# Mutational analysis of a minibinder against a tail assembly chaperone

## The target and its site

The target was a tail assembly chaperone, a type of protein that helps bacteriophages build their tails. The sequence used may represent a single domain.

Target sequence: MSAIDKIKDHYNALDNATPKVVEEWGLTIYKQPINLEKKGRLFKKMEIDAIEGLAYVLIELALDEQGKNLFTLEHKMHLMKKADPDLVSEVATWLMQTPSKKDIKKK

The binding site drew on two mostly helical stretches of the target. One presented the nonpolar residues Phe43, Met46, Ile48, Ala50, Ile51 and Leu54 alongside the acidic Glu47 and Asp49. The other ran from Pro85 and Asp86, through Ser89, Glu90, Ala92, Thr93 and Met96, into a loop bearing Gln97 and Thr98.

The starting design was a helical minibinder of 81 residues.

Starting sequence: MEEDEEEIEELKLEVRRAILRAAREIEKLDEEGNAELRKELKKIVNRAAAYFIFYYEYDDEEAFREILRAVERVLRAIEKQ

Structure prediction before any mutation:
Amino acid sequence: MSAIDKIKDHYNALDNATPKVVEEWGLTIYKQPINLEKKGRLFKKMEIDAIEGLAYVLIELALDEQGKNLFTLEHKMHLMKKADPDLVSEVATWLMQTPSKKDIKKK
Amino acid sequence: MEEDEEEIEELKLEVRRAILRAAREIEKLDEEGNAELRKELKKIVNRAAAYFIFYYEYDDEEAFREILRAVERVLRAIEKQ
């Protein structure tokens, strides 16, 4: 097994991260594993506009139970202007974190 | 050990709240009378937000305090208007 294969296996295991329950929204949010490309791109979006960048984090990384994106670009303005900013920030922060071994769902 | 973790988590909340407050206060600035100030303060706050999220999982207290100080300077600059 090559070094790159070991790296790929570790990354694929992150797909099983334990979801976050957001009781205020009545949602259970699943995390798309972040990689260097996405992290860098989302970092740059926040440097341009922090509030808009937080919304992009949810749009790009938040998944439902079926692995489908919960939010779309059409939701951006609502997330920016009509949602609790503390909660949006909290969820965005969690979405950007690398799952720990404790967070990985057991089958 | 748990006391140190609570202090870091409290600092993180403080930093997050300061960033969000600064972003709101910048949006209140009059664009015609404050265009250059608004632009410069937005850059600082946007960068602070980006670094806050990037460093969040590493529990780097020095980074959080530097971010907080930068954001607090933004808030003070707005108050002088």
């Amino acid at each position: 097994m090559s070094a790159i294969d070991k790296i790929k296996d570790h990354y694929n295991a992150l797909d099983n991260a334990t979801p976050k329950v957001v009781e205020e929204w009545g949602l259970t949010i699943y995390k798309q594993p972040i990689n260097l490309e996405k992290k860098g791109r989302l970092f740059k979006k926040m440097e341009i506009d922090a509030i808009e960048g937080l919304a992009y984090v949810l749009i790009e990384l938040a998944l439902d139970e079926q692995g489908k994106n919960l939010f779309t670009l059409e939701h951006k303005m609502h997330l920016m202007k009509k949602a609790d900013p503390d909660l949006v920030s909290e969820v965005a922060t969690w979405l950007m974190q690398t799952p720990s071994k404790k967070d990985i769902k057991k089958k | 050990m748990e006391e140190d973790e609570e202090e870091i988590e409290e600092l993180k909340l403080e930093v997050r709240r300061a960033i969000l407050r600064a972003a709101r206060e910048i949006e209140k600035l009059d664009e015609e009378g404050n265009a250059e100030l608004r632009k410069e303060l937005k850059k600082i706050v946007n960068r602070a937000a980006a670094y806050f999220i990037f460093y969040y999982e590493y529990d780097d207290e020095e980074a959080f305090r530097e971010i907080l100080r930068a954001v607090e300077r933004v808030l003070r600059a707005i108050e002088k208007q």

Its helix 1 placed Arg16, Arg17 and Leu20 against the target segment from Pro85 to Glu90. Helix 2 and the following loop supplied the remaining contacts. Every structure and binding outcome described here came from computation, not experiment. Each variant was built on the best design so far, termed the baseline, and compared with it.

## Helix 1 and its surroundings

The first variant combined F52Y with R65E and ranked higher than the starting design. Binder position 52 only grazed the target's Thr93, whether as phenylalanine or tyrosine, and position 65 on helix 3 made no lasting contact in either form. Elsewhere, the binder's Arg16 gained a salt bridge to the target's Asp86. A tyrosine hydroxyl is a reasonable neighbour for threonine, but the local contacts did not explain the gain, and neither mutation could be credited alone. Both entered the baseline.

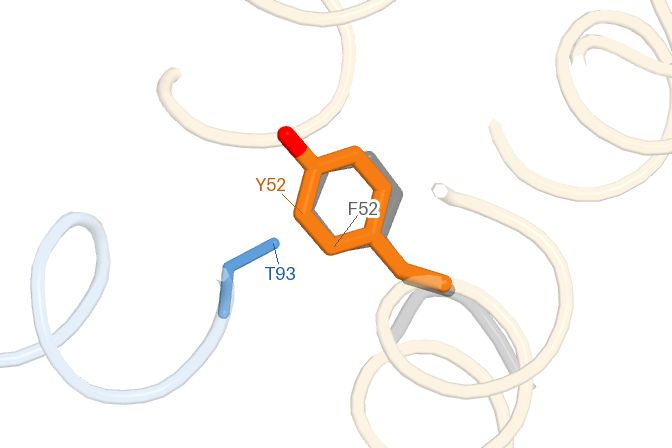
F52Y beside the target's Thr93, with the old side chain in gray, the new one in orange and target residues in blue. The close-ups each come from a single predicted structure, whose polar contacts are dashed; the text follows the consensus of the predictions, so the two can differ.

Pairing R16E with R17K produced a variant that was far inferior by the score and was discarded. In the baseline, both binder arginines formed salt bridges with the target's Asp86, and Arg16 also lay against Ser89 and Glu90. The variant could not be placed on the target with confidence. Glutamate at position 16 would bring a negative charge toward an acidic surface, which makes repulsion a plausible cause, although the lysine at position 17 may also have contributed.

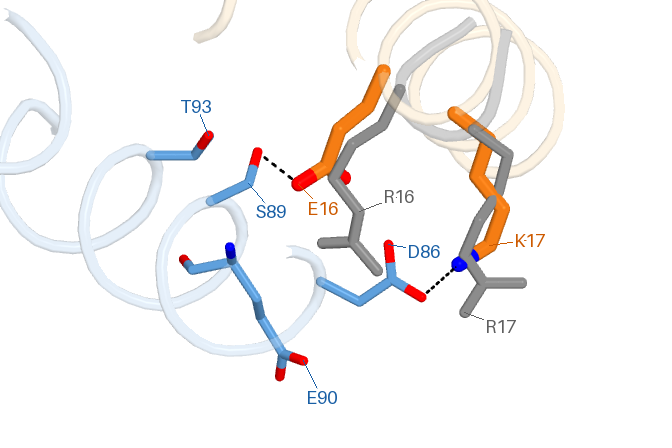
R16E and R17K near the target's Asp86, Ser89, Glu90 and Thr93.

R16N together with E57L underperformed severely in silico, leaving the baseline unchanged. Again, no reliable binding arrangement emerged. Asparagine is short and neutral, so it could not reproduce the salt bridge from the binder's Arg16 to the target's Asp86. The binder's Glu57 had paired with the target's Lys39, rested against Gln97 and hydrogen-bonded to Thr98, and a leucine side chain has no polar group to offer such partners. Either loss, or both, could have been responsible.

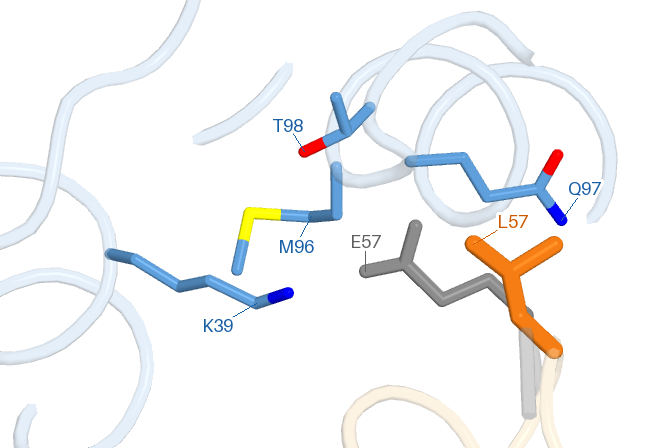
E57L beside the target's Lys39, Met96, Gln97 and Thr98.

The variant carrying R16K and A49Y ranked far lower and was set aside. Lysine retained the positive charge at binder position 16, yet it only skimmed the target's Asp86, Ser89 and Glu90. At binder position 49, alanine had made marginal contact with the target's Met46 and Ala50, whereas tyrosine packed against Ala50 and Leu54 and hydrogen-bonded to Ser89. The binder's Leu20 meanwhile lost its contact with the target's Pro85. The bulky ring may have displaced helix 1, or lysine may have been a poor substitute for the broad guanidinium group of arginine. The variant did not separate these explanations.

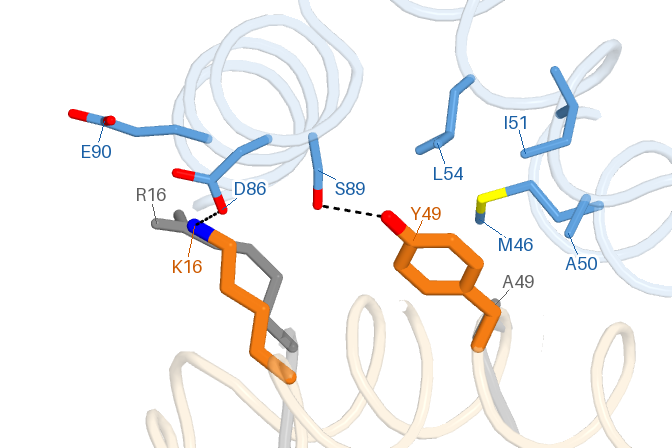
A49Y and R16K among the target's Met46, Ala50, Ile51, Leu54, Asp86, Ser89 and Glu90.

## Helix 2 and the neighbouring face of helix 1

The single mutation A49S was predicted to strengthen binding and was carried forward. The serine itself made only faint contact with the target's Ala50, and the larger changes occurred around it. The binder's Lys42 formed a salt bridge with the target's Asp49, and its Ile53 gained contact with the target's Phe43. Packing was lost between binder Arg16 and target Glu90, binder Tyr51 and target Phe43, and binder Phe54 and target Lys39. The benefit therefore seemed to come from a small resettling of the binder rather than from an interaction of the hydroxyl.

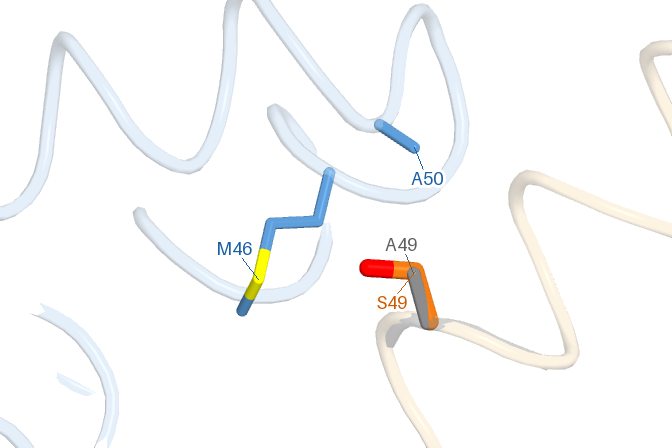
A49S next to the target's Met46 and Ala50.

A50V and Y56F, introduced together, ranked about level with the baseline and were not retained. Valine extended the contacts of binder position 50 from the target's Phe43 to Met46 and Glu47 as well. Phenylalanine at binder position 56 lay against the target's Thr93 and Gln97, as tyrosine had. The binder's Leu20 gained contact with the target's Ser89, while its Glu57 ceased to pack against Gln97. Either both mutations were nearly neutral or their effects cancelled.

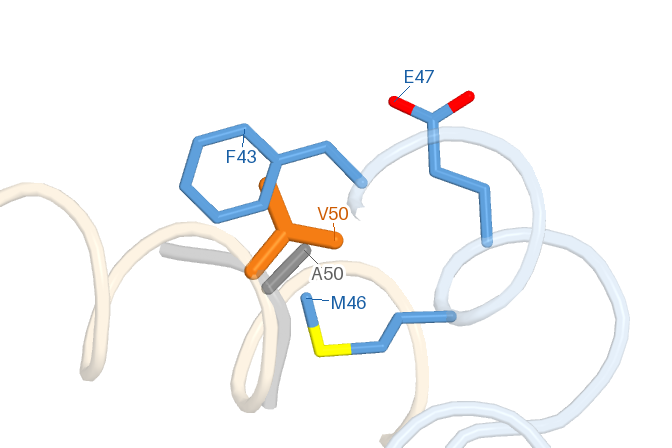
A50V facing the target's Phe43, Met46 and Glu47.

On its own, R16F was predicted to weaken binding greatly, and it was rejected. The binder's arginine had formed a salt bridge with the target's Asp86 and packed against Ser89, whereas the phenylalanine variant had no dependable modelled position on the target. An aromatic ring supplies bulk but neither charge nor hydrogen-bond donors, which probably suits this polar, acidic surface badly. This variant isolated position 16 and suggested that losing the arginine had contributed to the earlier poor rankings.

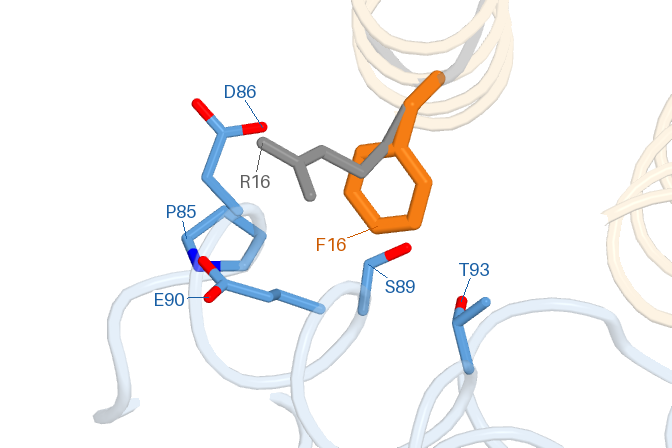
R16F, with the variant laid onto the earlier design's pose, near the target's Pro85, Asp86, Ser89, Glu90 and Thr93.

I53F outperformed the baseline in silico and took its place. The binder's isoleucine had contacted the target's Phe43, Met46 and Met96. Phenylalanine gave up Phe43, kept both methionines and reached Leu54, Ala92 and Thr93, thereby spanning the two stretches of the site. The larger ring probably filled this mostly nonpolar patch more completely. The binder's Arg16 also gained hydrogen bonds to the target's Ser89 and Asp86 backbone, and regained contact with Glu90. Some packing was lost from the binder's Arg17, Leu20 and Asn46.

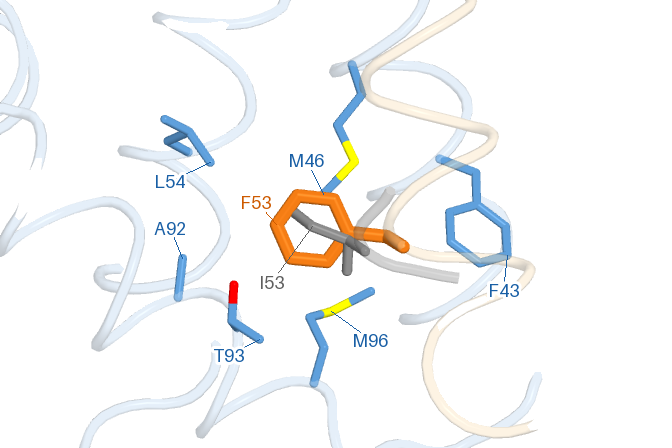
I53F among the target's Phe43, Met46, Leu54, Ala92, Thr93 and Met96.

The combination of S49L and A50I was superior by the score, and both mutations joined the baseline. In that comparison, the binder's Ser49 had rested only on the target's Ala50, while leucine also reached Met46 and Leu54. Isoleucine at binder position 50 packed against the target's Phe43, Met46 and Glu47, which alanine had scarcely reached. The binder's Asn46 and Phe53 gained contacts with the target's Met46 and Phe43, respectively. Fuller burial of the surface around Met46 was a likely source of the gain, though it could not be apportioned between the mutations.

The binder's Arg16 lost its salt bridge and backbone hydrogen bond to the target's Asp86 in this same variant. Its value therefore did not appear to rest on that pairing alone.

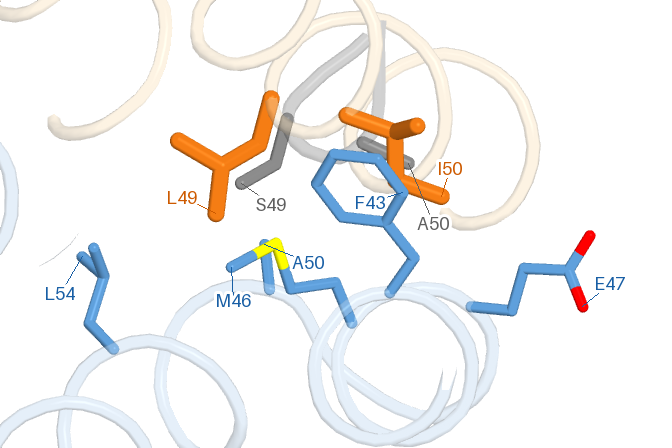
A50I and S49L against the target's Phe43, Met46, Glu47, Ala50 and Leu54.

## Positions in and around the nonpolar patch

With N46I, the design ranked lower, so asparagine was kept. The binder's Asn46 had hydrogen-bonded to the backbone of the target's Glu47, Ile48 and Ala50. Isoleucine packed along the whole target segment from Met46 to Ala50, but its side chain could form none of those bonds. The binder's Lys42 and Ile50 also lost some packing, although Arg16 recovered its interactions with the target's Asp86. Covering backbone polar groups without giving them partners probably cost more than the added nonpolar contact returned.

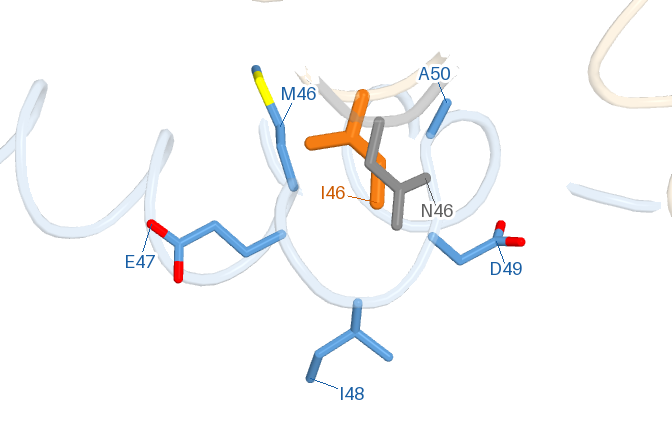
N46I along the target's Met46, Glu47, Ile48, Asp49 and Ala50.

L20F proved far inferior by the score and was not adopted. The binder's leucine had sat against the target's Pro85 and Ser89. Phenylalanine kept Pro85, left Ser89 and extended toward Ile51 and Leu54. These new nonpolar contacts looked favourable and did not account for so large a decline. One possibility was crowding, since the binder's Leu49 and Phe53 already converged on the target's Leu54.

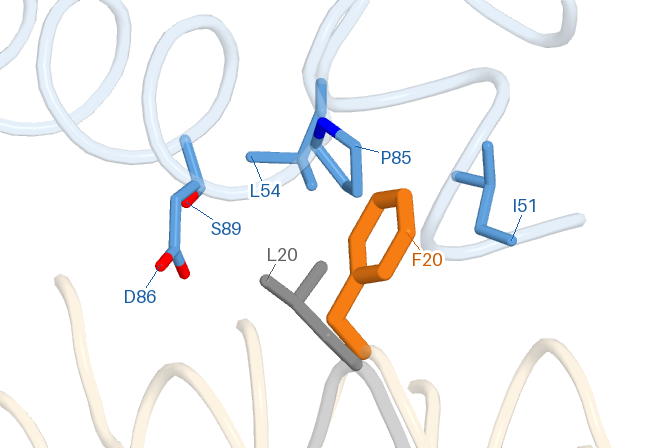
L20F near the target's Ile51, Leu54, Pro85, Asp86 and Ser89.

A variant combining R16F with F53I ranked far below the baseline and was dropped. It yielded no trustworthy pose. The mutations removed the hydrogen bond from the binder's Arg16 to the target's Ser89 and shrank the side chain that spanned the patch from Phe43 to Met96. The result agreed with the earlier single mutations at both positions. However, R16F alone had already been enough to lose the pose, so the added cost of F53I could not be judged.

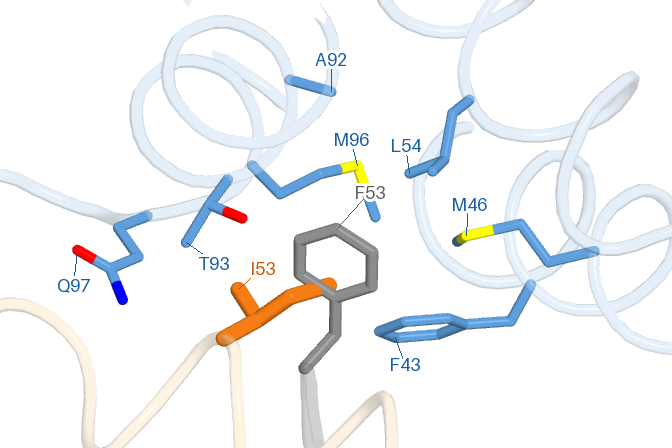
F53I among the target's Phe43, Met46, Leu54, Ala92, Thr93, Met96 and Gln97.

V74A left predicted binding essentially unchanged, and the baseline kept valine. This position on binder helix 3 had no persistent contact with the target before or after the mutation, consistent with the lack of effect.

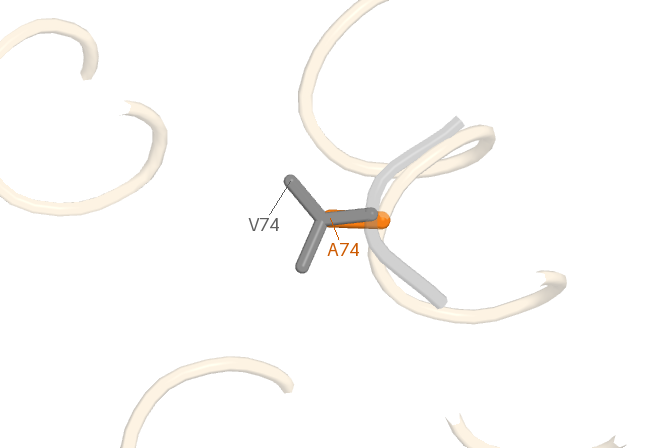
V74A, with no target residue close enough to be drawn.

N46R and F54W jointly underperformed in silico, and neither was kept. Arginine at binder position 46 preserved the hydrogen bond to the backbone of the target's Glu47, but not those to Ile48 and Ala50. The binder's Lys42 also lost its salt bridge and packing with the target's Asp49. Tryptophan at binder position 54 packed against the target's Phe43, which phenylalanine had only brushed, and the binder's Arg16 regained its salt bridge to Asp86. Considered with N46I, the result suggested that the compact amide of asparagine matched this backbone particularly well, although a cost from tryptophan could not be excluded.

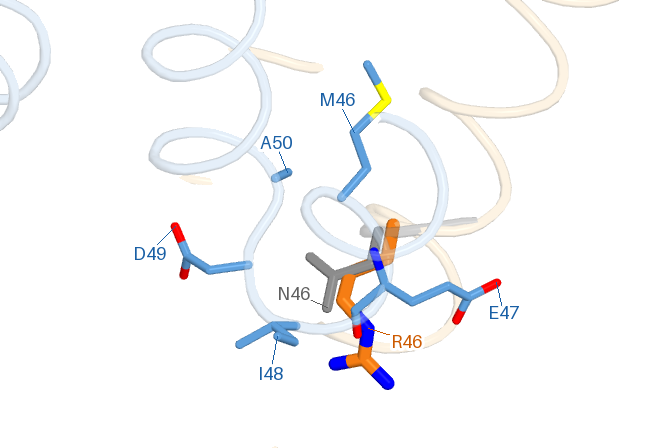
N46R beside the target's Met46, Glu47, Ile48, Asp49 and Ala50.

The mutation I50Y was predicted to weaken binding and was discarded. The binder's isoleucine had contacted the target's Phe43, Met46 and Glu47, while tyrosine retained only Phe43. The binder's Asn46 also lost contact with the target's Met46, and a restored salt bridge from Arg16 to Asp86 did not make up the difference. A long, flat ring apparently fitted this space less well than a branched aliphatic side chain.

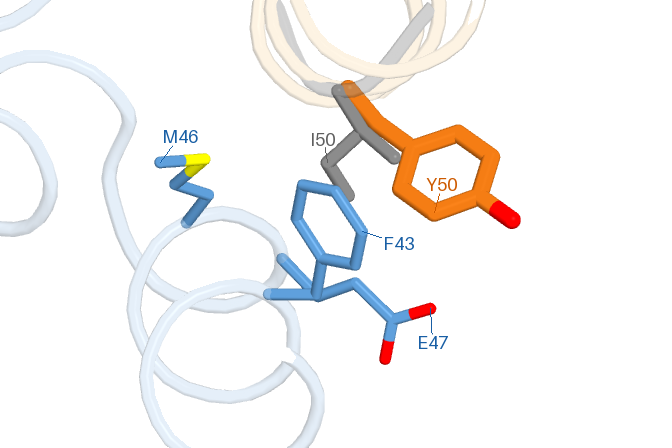
I50Y facing the target's Phe43, Met46 and Glu47.

## From the periphery to the centre of the interface

For F54I, the ranking was about the same as for the baseline, which stayed in place. Isoleucine at binder position 54 packed against the target's Phe43 more closely than phenylalanine had. The absence of a gain suggested that this contact at the edge of the interface contributed little.

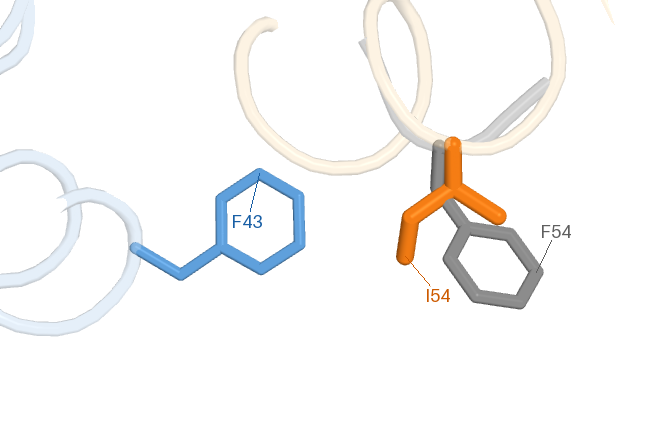
F54I next to the target's Phe43.

E10R was neither superior nor inferior by the score and was not carried forward. Neither glutamate nor arginine at this position on binder helix 1 engaged the target steadily. Although the site contains several acidic residues, extra positive charge out of their reach brought no evident benefit.

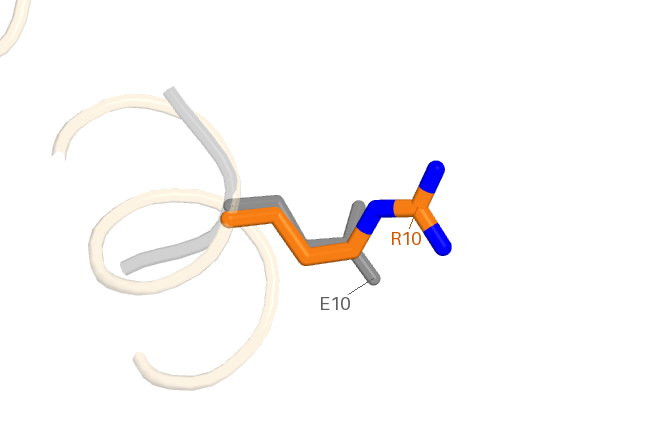
E10R, with no target residue near enough to be shown.

A charge reversal on helix 2, E40R, performed comparably to the baseline in silico, and glutamate was retained. Binder position 40 likewise lacked a stable target partner in either form, so the new charge had no direct interaction to make or break.

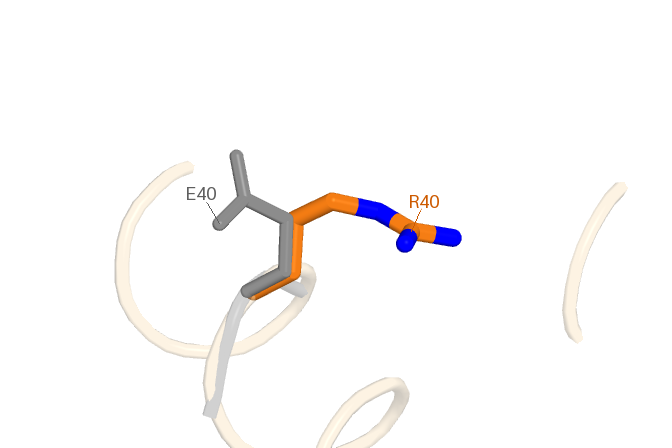
E40R, with no target residue within drawing range.

F53K ranked far lower and was rejected. The binder's Phe53 had packed against the target's Phe43, Met46, Leu54, Ala92, Thr93 and Met96, whereas the lysine variant could not be confidently positioned. Lysine would replace a broad ring with a flexible chain and bring a charge into a largely nonpolar patch. Together with I53F, this supported a preference for a large hydrophobic residue at this position.

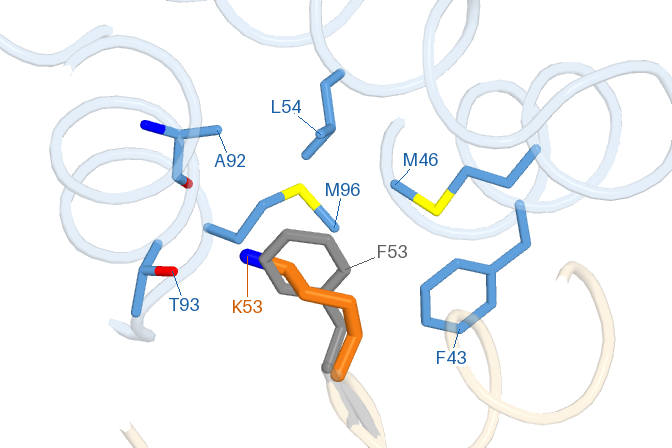
F53K, with the variant laid onto the earlier design's pose, among the target's Phe43, Met46, Leu54, Ala92, Thr93 and Met96.

## The resulting design and the preferences of the site

The best design overall was the baseline established by S49L and A50I. Relative to the starting sequence, it carried A49L, A50I, F52Y, I53F and R65E.

Final sequence: MEEDEEEIEELKLEVRRAILRAAREIEKLDEEGNAELRKELKKIVNRALIYYFFYYEYDDEEAFEEILRAVERVLRAIEKQ

It ranked far higher than the starting design, and its interface was predicted with confidence. In this model, the binder's Tyr52 hydrogen-bonded to the target's Thr93, and its Ala23 packed against the target's Ile51.

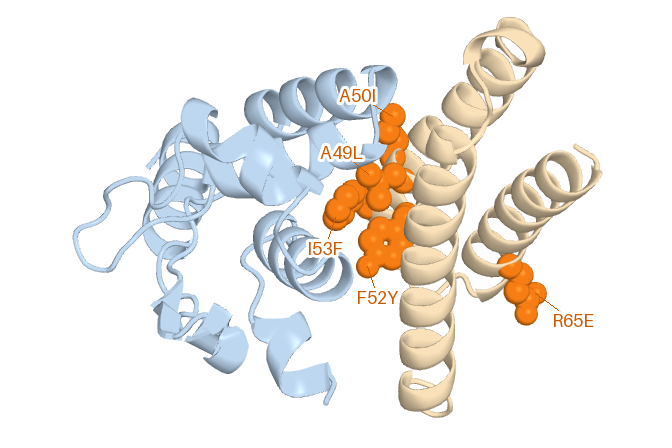
The whole final complex, with the target in pale blue, the binder in pale orange and the side chains that differ from the start as orange spheres.

The predictions favoured a hydrophobic centre on binder helix 2. Phenylalanine at position 53 bridged the target's Met46 and Leu54 to Ala92 and Met96. Leucine at 49 and isoleucine at 50, supported as a pair, extended the packing around the target's Met46.

Around this centre, they favoured specific polar residues. Asparagine at binder position 46 matched the target backbone at Glu47, Ile48 and Ala50. Arginine at 16 suited the target's Asp86, Ser89 and Glu90, and every variant lacking it ranked far lower. The binder's Arg17, Lys42 and Glu57 had modelled partners in the target's Asp86, Asp49 and Thr98, respectively, but their individual contributions were not isolated.

The predictions argued against lysine at binder position 53, against replacing Arg16 or Asn46, and against aromatic rings in place of Leu20 or Ile50. Single mutations at positions 10, 40, 54 and 74 made little difference. Overall, the models favoured nonpolar side chains sized to the space available, with hydrogen-bonding partners retained wherever the target presented polar groups.